Q: The target is a RelE/ParE family plasmid stabilization system protein from Capnocytophaga, with this sequence: MGAKDDELRIVWMPKAQIQYLDALLFWMKKTFSRSYSDKIETEVEKIANLLKQTPRIGQKVYDIENTTEELRRVIVLHNFSIYYKIIEDKKEIRFIVFWDNRNDPDELDLN

The starting design is a 78-residue minibinder: QKEIDKFLKKAIKILKDIIKQIEESEEGFSEYPDYANFDFGDKLDDLDDFADQVKNKELREEFFKARNELIDVALEKQ

Backbone model:
């Protein structure tokens, strides 16, 4: 696993980036502190770094309608999910959705 | 305060990164279908309200400049 590994790079899709910002803002406002939002940021960075080296550690998602590419999910801090695709030919891991698992599941749009 | 300013700086950076991604991607909308279905205006309301309350005038102005530019480039690519 040394420096010679051909690491995939993390690319945040715009929807996932906005969802991530919204989550950070929501929890900063709810707790009147950046303490929990900083913890979310730290754990997201740890997961992102892990995925660069071990991209298939996330659970496969079997939403057949949009699965021409491999779609996976990891859990962050019990309450958040990152849905991502692995794009091998571009050496990318694309974060497509950042989701607070307490939100209405009918609002989750993976397409 | 410093923590509030730090969050707004992060938000500004993220908005600018999204703008760059949209501007550079002719095929990005077809490759990233969430652009076509994502209403940035509605999703930015909470950030707008937060930024409007930030005391640091320079950061507040920088946020709204980036926020408005994001809306403009997103609409142009539709």
């Amino acid at each position: 696993m040394g420096a010679k590994d051909d690491e995939l790079r993390i690319v945040w899709m715009p929807k996932a980036q906005i969802q991530y910002l919204d989550a950070l803002l929501f929890w900063m406002k709810k707790t009147f502190s950046r303490s929990y939002s900083d913890k979310i940021e730290t754990e997201v960075e740890k997961i992102a770094n892990l995925l660069k080296q071990t991209p298939r550690i996330g659970q496969k998602v079997y939403d057949i309608e949009n699965t021409t590419e491999e779609l996976r999910r990891v859990i962050v801090l019990h309450n958040f999910s990152i849905y991502y695709k692995i794009i091998e030919d571009k050496k990318e891991i694309r974060f497509i959705v950042f989701w607070d698992n307490r939100n209405d599941p009918d609002e989750l749009d993976l397409n | 305060q410093k923590e509030i300013d730090k969050f707004l700086k992060k938000a500004i950076k993220i908005l600018k990164d999204i703008i760059k991604q949209i501007e550079e991607s002719e095929e990005g909308f077809s490759e990233y279908p969430d652009y076509a279905n994502f209403d940035f205006g509605d999703k930015l309301d909470d950030l707008d309200d937060f930024a409007d309350q930030v005391k640091n005038k320079e950061l507040r102005e920088e946020f709204f400049k980036a926020r408005n530019e994001l809306i403009d480039v997103a609409l142009e690519k539709q």

All structures and effects on binding discussed here are computed, not measured.

Does the binder replacement E31D weaken the interaction with the target?

A: No, the predicted interaction is essentially unaffected. Glu31, in a binder loop, forms salt bridges with the target's Lys90 and Arg94. Aspartate keeps the charge but has less reach, and it finds no steady partner. Meanwhile, binder Lys10 gains a salt bridge to target Glu41, which may offset the loss. The starting sequence remains the working design.

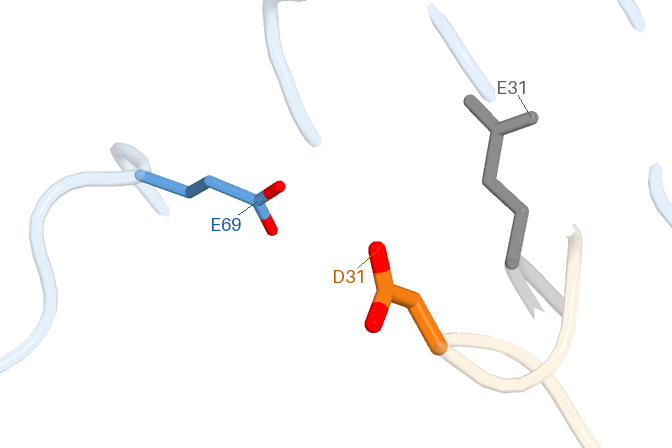
E31D near target Glu69, with the old binder laid onto the new pose, the old side chain in gray, the new one in orange and the target in blue. Only one of the repeated predictions is pictured each time, with dashes for its possible hydrogen bonds; only those that persist from model to model count as bonds in the text.

Q: Is the K6E mutant a stronger or weaker binder than the working design?

A: Neither, it is predicted to be about on par. Lys6, in the binder's first helix, sits near the similarly charged Arg34 of the target. Glutamate removes that repulsion but only grazes the arginine. Binder Lys10 gains the bridge to target Glu41, while binder Lys10, Tyr35 and Phe38 each lose some packing. The replacement is not kept.

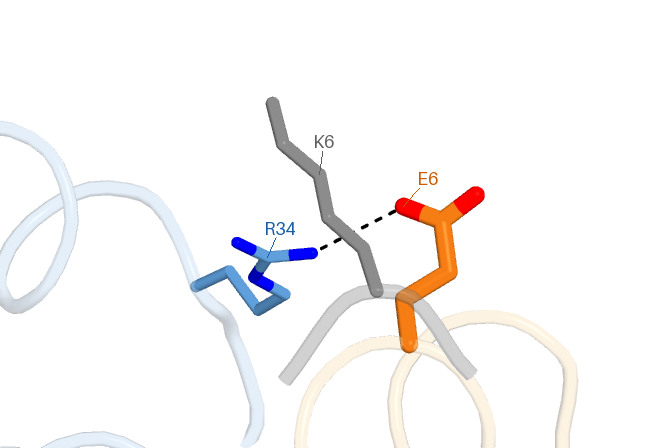
K6E beside target Arg34.

Q: How does E26K compare with the working design in affinity?

A: Its computed affinity is a close match. Neither glutamate nor lysine at this loop position touches the target consistently, which probably explains why reversing the charge matters so little. Glu26 stays.

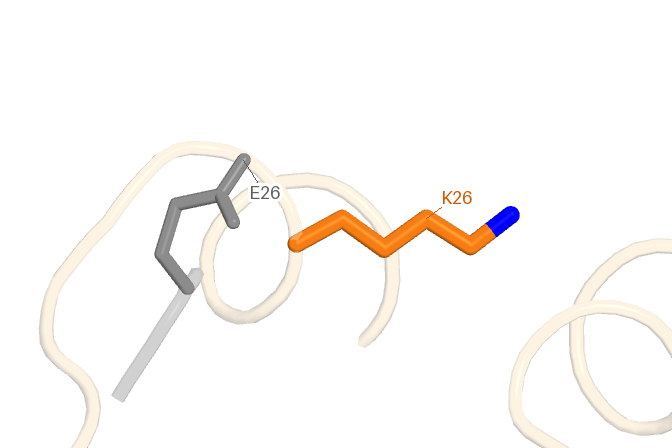
E26K, with no target residue close enough to be drawn.

Q: Is E3V likely to harm binding?

A: No, it is expected to be neutral. Glu3, near the start of the first helix, rests against target Arg34. Valine keeps that contact and also meets target Met28, a suitable partner for a nonpolar side chain. The added packing brings no clear benefit, so Glu3 is retained.

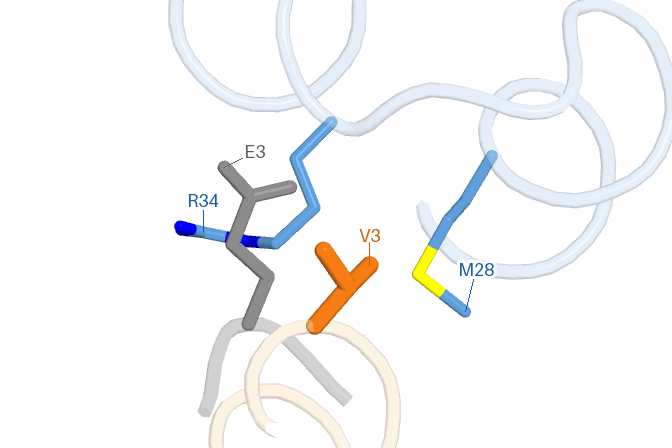
E3V with target Met28 and Arg34.

Q: Does Y35R weaken the interaction?

A: No, the modelled interaction hardly changes. The ring of Tyr35, in the binder's loop, lies against target Pro14, whereas arginine makes no lasting contact. Binder Phe38 also lets go of target Lys15 and Ile18, while binder Lys10 pairs with target Glu41. The lost packing seems either modest in value or compensated. The working design is unchanged.

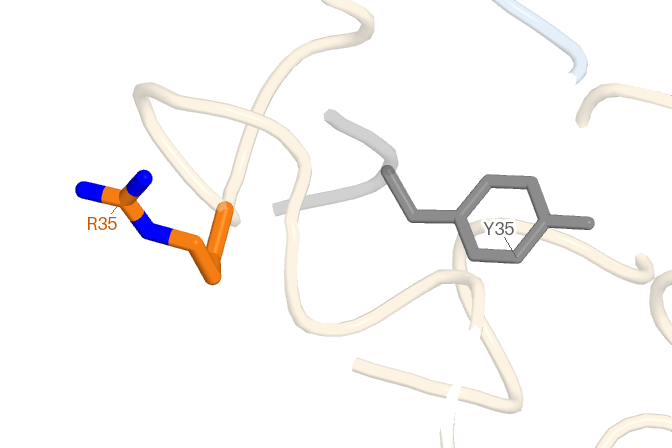
Y35R, with the old binder laid onto the new pose and no target residue near enough to show.

Q: Does Y35I make a stronger or weaker binder?

A: Neither, the prediction puts it level with the working design. Isoleucine is nonpolar, but it too fails to keep the tyrosine's contact with target Pro14, which binder Tyr32 now touches. Both replacements suggest that the ring at position 35 is dispensable at this stage, though neither is adopted.

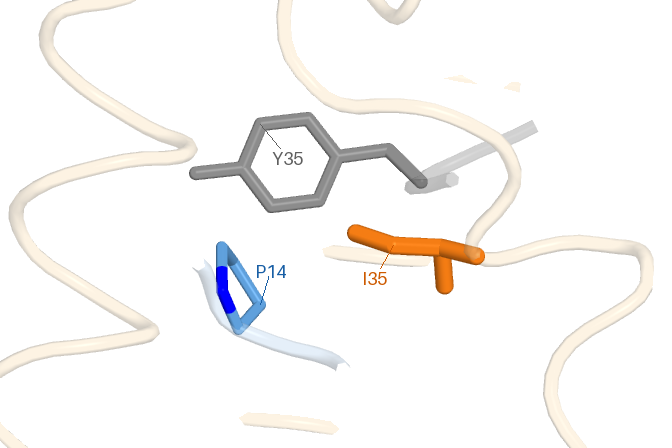
Y35I near target Pro14.

Q: How does the affinity of the Y32R mutant compare?

A: It closely matches the working design in the prediction. Tyr32, in the same loop, leans on target Met13 and Arg94. Arginine holds neither contact, and binder Glu31 loses its salt bridge to target Lys90. These contacts appear to contribute little, and Tyr32 is left in place.

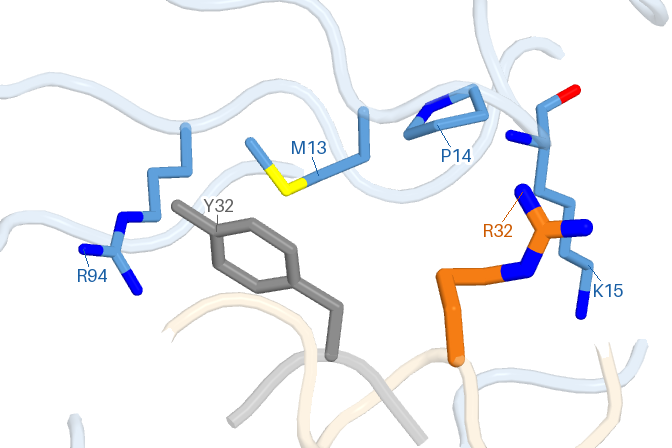
Y32R with target Met13, Pro14, Lys15 and Arg94.

Q: Is F38L likely to be harmful?

A: No, it is predicted to be neutral. The binder's loop residue Phe38 lies against target Lys15 and Ile18, and the smaller leucine meets target Pro14 instead. Binder Glu3 also gains a salt bridge to target Arg34. One nonpolar contact seems to stand in for another, and the replacement is not carried forward.

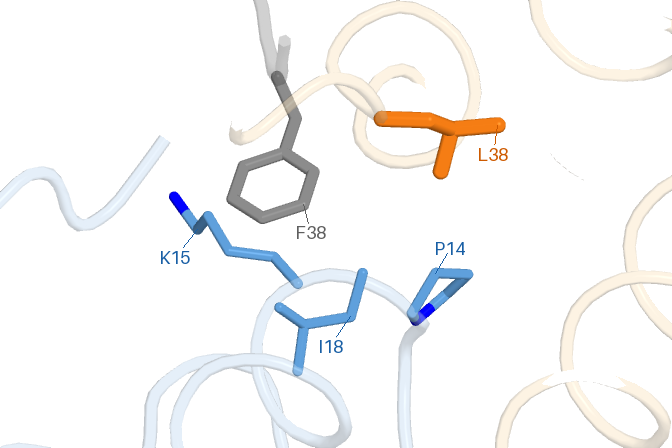
F38L with target Pro14, Lys15 and Ile18.

Q: Does D46R weaken the interaction?

A: No, the predicted interaction tightens greatly. Asp46, in the binder's second helix, only brushes target Leu25. Arginine is longer and positive, and it forms a salt bridge with target Asp22. Giving that acid a complementary partner is the likeliest source of the gain.

Elsewhere, binder Lys43 meets target Gln19, and binder Lys10 touches target Tyr20 and bridges to Glu41, although that bridge also appears in neutral mutants. Binder Glu31 parts from target Lys90, and binder Phe38 from target Ile18. The D46R mutant becomes the working design.

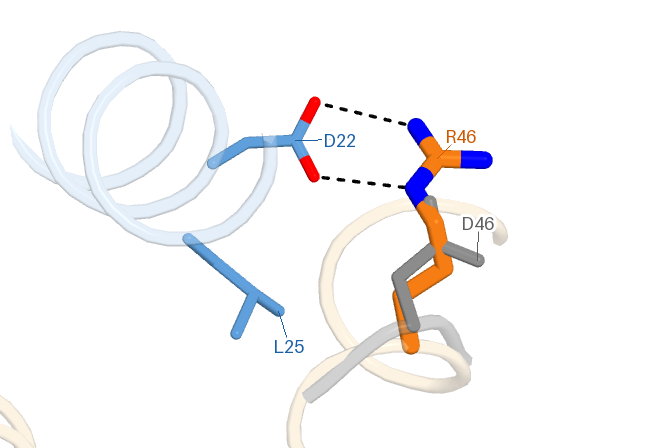
D46R with target Asp22 and Leu25.

Q: Is the F7Y mutant stronger or weaker than this new working design?

A: Weaker, according to the prediction. Phe7, in the first helix, sits on a nonpolar patch formed by target Leu21, Leu24, Leu25 and Met28. Tyrosine loses Leu21, touches target Ser37 and hydrogen bonds to the side chain and backbone of target Asp38. Binder Lys6 leaves target Arg34 for salt bridges with Asp38 and Glu41.

The new polar contacts may not repay the altered packing and the cost of taking a hydroxyl group out of water. Phe7 stays.

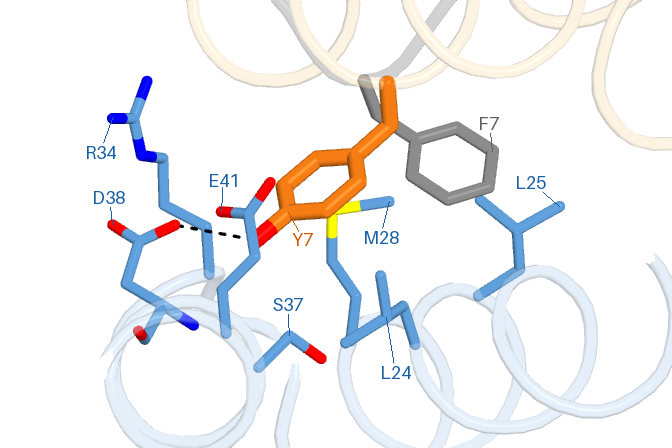
F7Y among target Leu24, Leu25, Met28, Ser37 and Asp38.

Q: How does I18A compare with the working design in affinity?

A: It is predicted to outperform it. The binder's Ile18, in the first helix, contacts the target's Pro14, Gln17 and Ile18. Alanine keeps only Gln17, and the binder shifts on the target. Binder Leu15 now reaches target Leu21 as Phe7 leaves it. Binder Lys10 gives up target Tyr20 and Leu24 and bridges to Asp38, though it also nears the positive Arg34.

Removing bulk may let the helix settle into a better overall fit. I18A joins D46R in the working design.

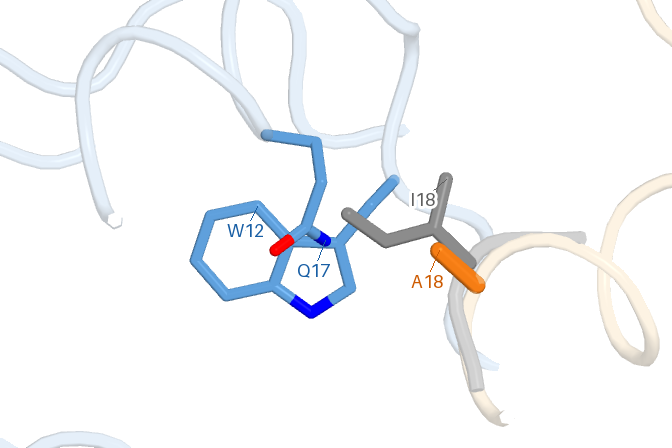
I18A with target Trp12 and Gln17, the old binder laid onto the new pose.

Q: Is F7L likely to harm binding?

A: Yes, the predicted harm is large. Binder Phe7 now rests on target Leu24, Leu25 and Met28. With leucine there, the binder cannot be placed reliably on the target, so its new contacts are unknown. Taken with F7Y, this suggests that the patch suits a broad, wholly nonpolar ring, and that being hydrophobic is not enough. The replacement is dropped.

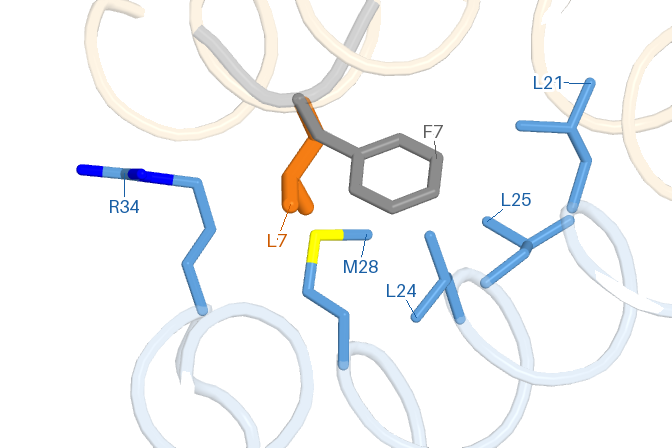
The F7L mutant laid onto the earlier design's pose, with target Leu21, Leu24, Leu25, Met28 and Arg34.

Q: Does F50V weaken the interaction?

A: No, the computed interaction is much the same. Phe50, in the second helix, touches target Leu25 and Met28. Valine keeps only Leu25, while binder Ala11 gains target Leu21 and binder Tyr32 loses target Glu69. Although it shares a patch with Phe7, this position seems far less dependent on a ring. The working design keeps Phe50.

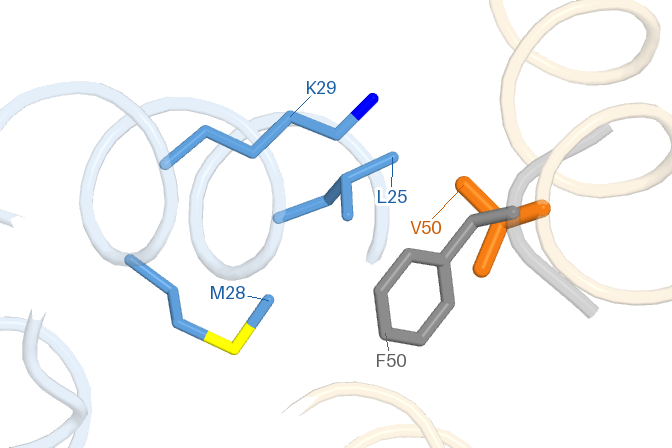
F50V with target Leu25, Met28 and Lys29.

Q: Is the K43R mutant a stronger or weaker binder?

A: It is predicted to be stronger. Lys43, in the second helix, lies against target Gln19 and Asp22 without forming a salt bridge. Arginine keeps both contacts and adds a bridge to Asp22, joining binder Arg46 one helical turn away. Since the charge is unchanged, the gain plausibly comes from the reach and hydrogen bonding geometry of the guanidinium group. Binder Tyr35 also gains target Arg94, while binder Tyr32 loses target Glu69. K43R is carried forward.

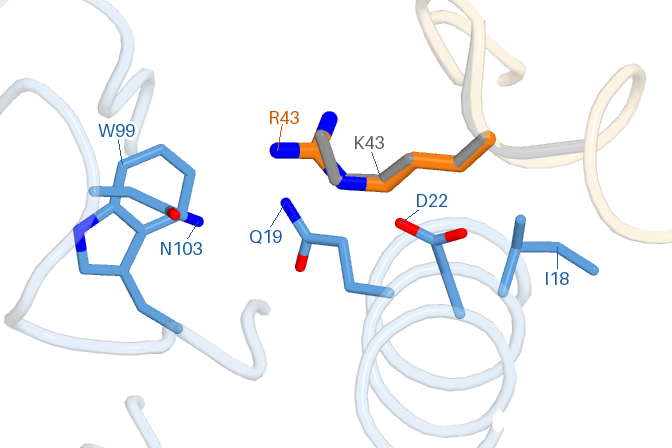
K43R with target Ile18, Gln19, Asp22, Trp99 and Asn103.

Q: How does the affinity of K13R compare with that of the working design?

A: Its predicted affinity falls short. Lys13, in the first helix, has no steady partner, whereas arginine bridges to target Glu41. Binder Gln21 gains target Ile10, binder Asp39 moves away from the like-charged target Asp109, and binder Tyr35 loses target Arg94. Most of these changes look favorable, so the contacts do not readily explain the decline. Lys13 is retained.

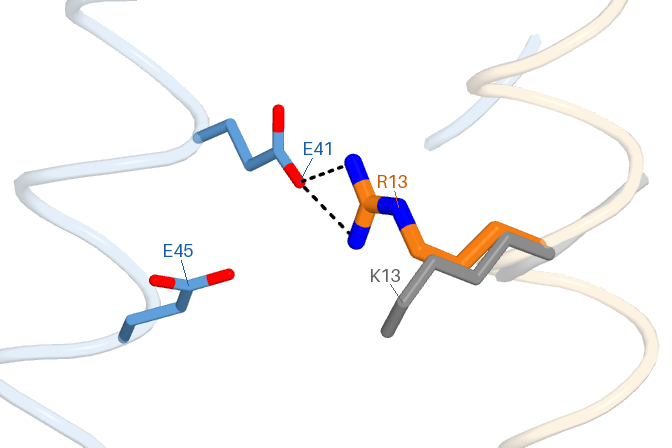
K13R with target Glu41 and Glu45.

Q: Is N37W likely to be harmful?

A: Yes, it is expected to be very harmful. Asn37, in the binder's loop, rests against target Lys15, but tryptophan finds no stable contact. Its neighbors suffer too: Tyr35 loses target Met13 and Arg94, and Phe38 loses target Pro14. The bulky ring may distort a loop shape that asparagine supports, so Asn37 stays.

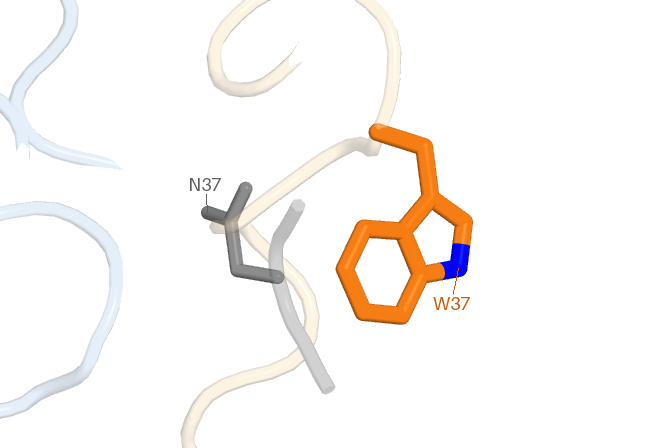
N37W, with the old binder laid onto the new pose and no target residue close enough to appear.

Q: Which design is best overall?

A: The one carrying D46R, I18A and K43R, which is predicted to bind far better than the start and has a confidently modelled interface. Its sequence is: QKEIDKFLKKAIKILKDAIKQIEESEEGFSEYPDYANFDFGDRLDRLDDFADQVKNKELREEFFKARNELIDVALEKQ

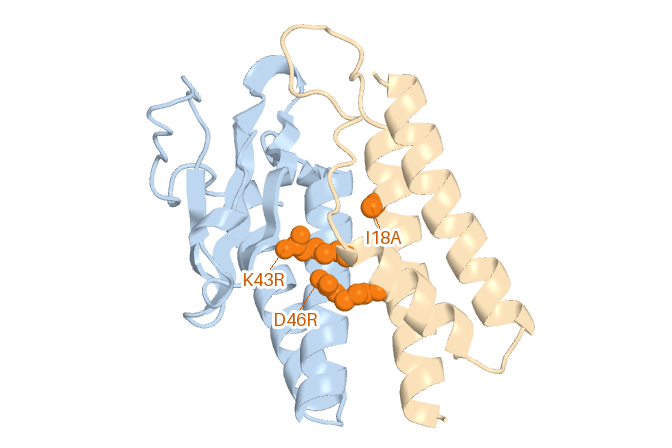
The whole final complex, with the target in pale blue, the binder in pale orange and the side chains that differ from the start as orange spheres.

Q: What does this target want from a binder?

A: The predictions favor a nonpolar core flanked by complementary charges. Binder Phe7 covers target Leu24, Leu25 and Met28, and fares better than tyrosine or leucine. Binder Ile14, Leu15, Phe40 and Leu47 extend that core over target Leu21, Ile18 and Pro14, though their individual importance is untested. A small alanine is favored over isoleucine at binder position 18, and arginines at 43 and 46 suit target Asp22.

The predictions argue against tryptophan at binder position 37 and arginine at 13. Binder positions 3, 6, 26, 31, 32, 35, 38 and 50 tolerate the replacements tried, without benefit. Extra hydrogen bonds or salt bridges do not by themselves improve predicted binding, so the favored approach is to preserve the nonpolar ring at 7, leave the first helix room to settle and direct positive charge toward the target's Asp22.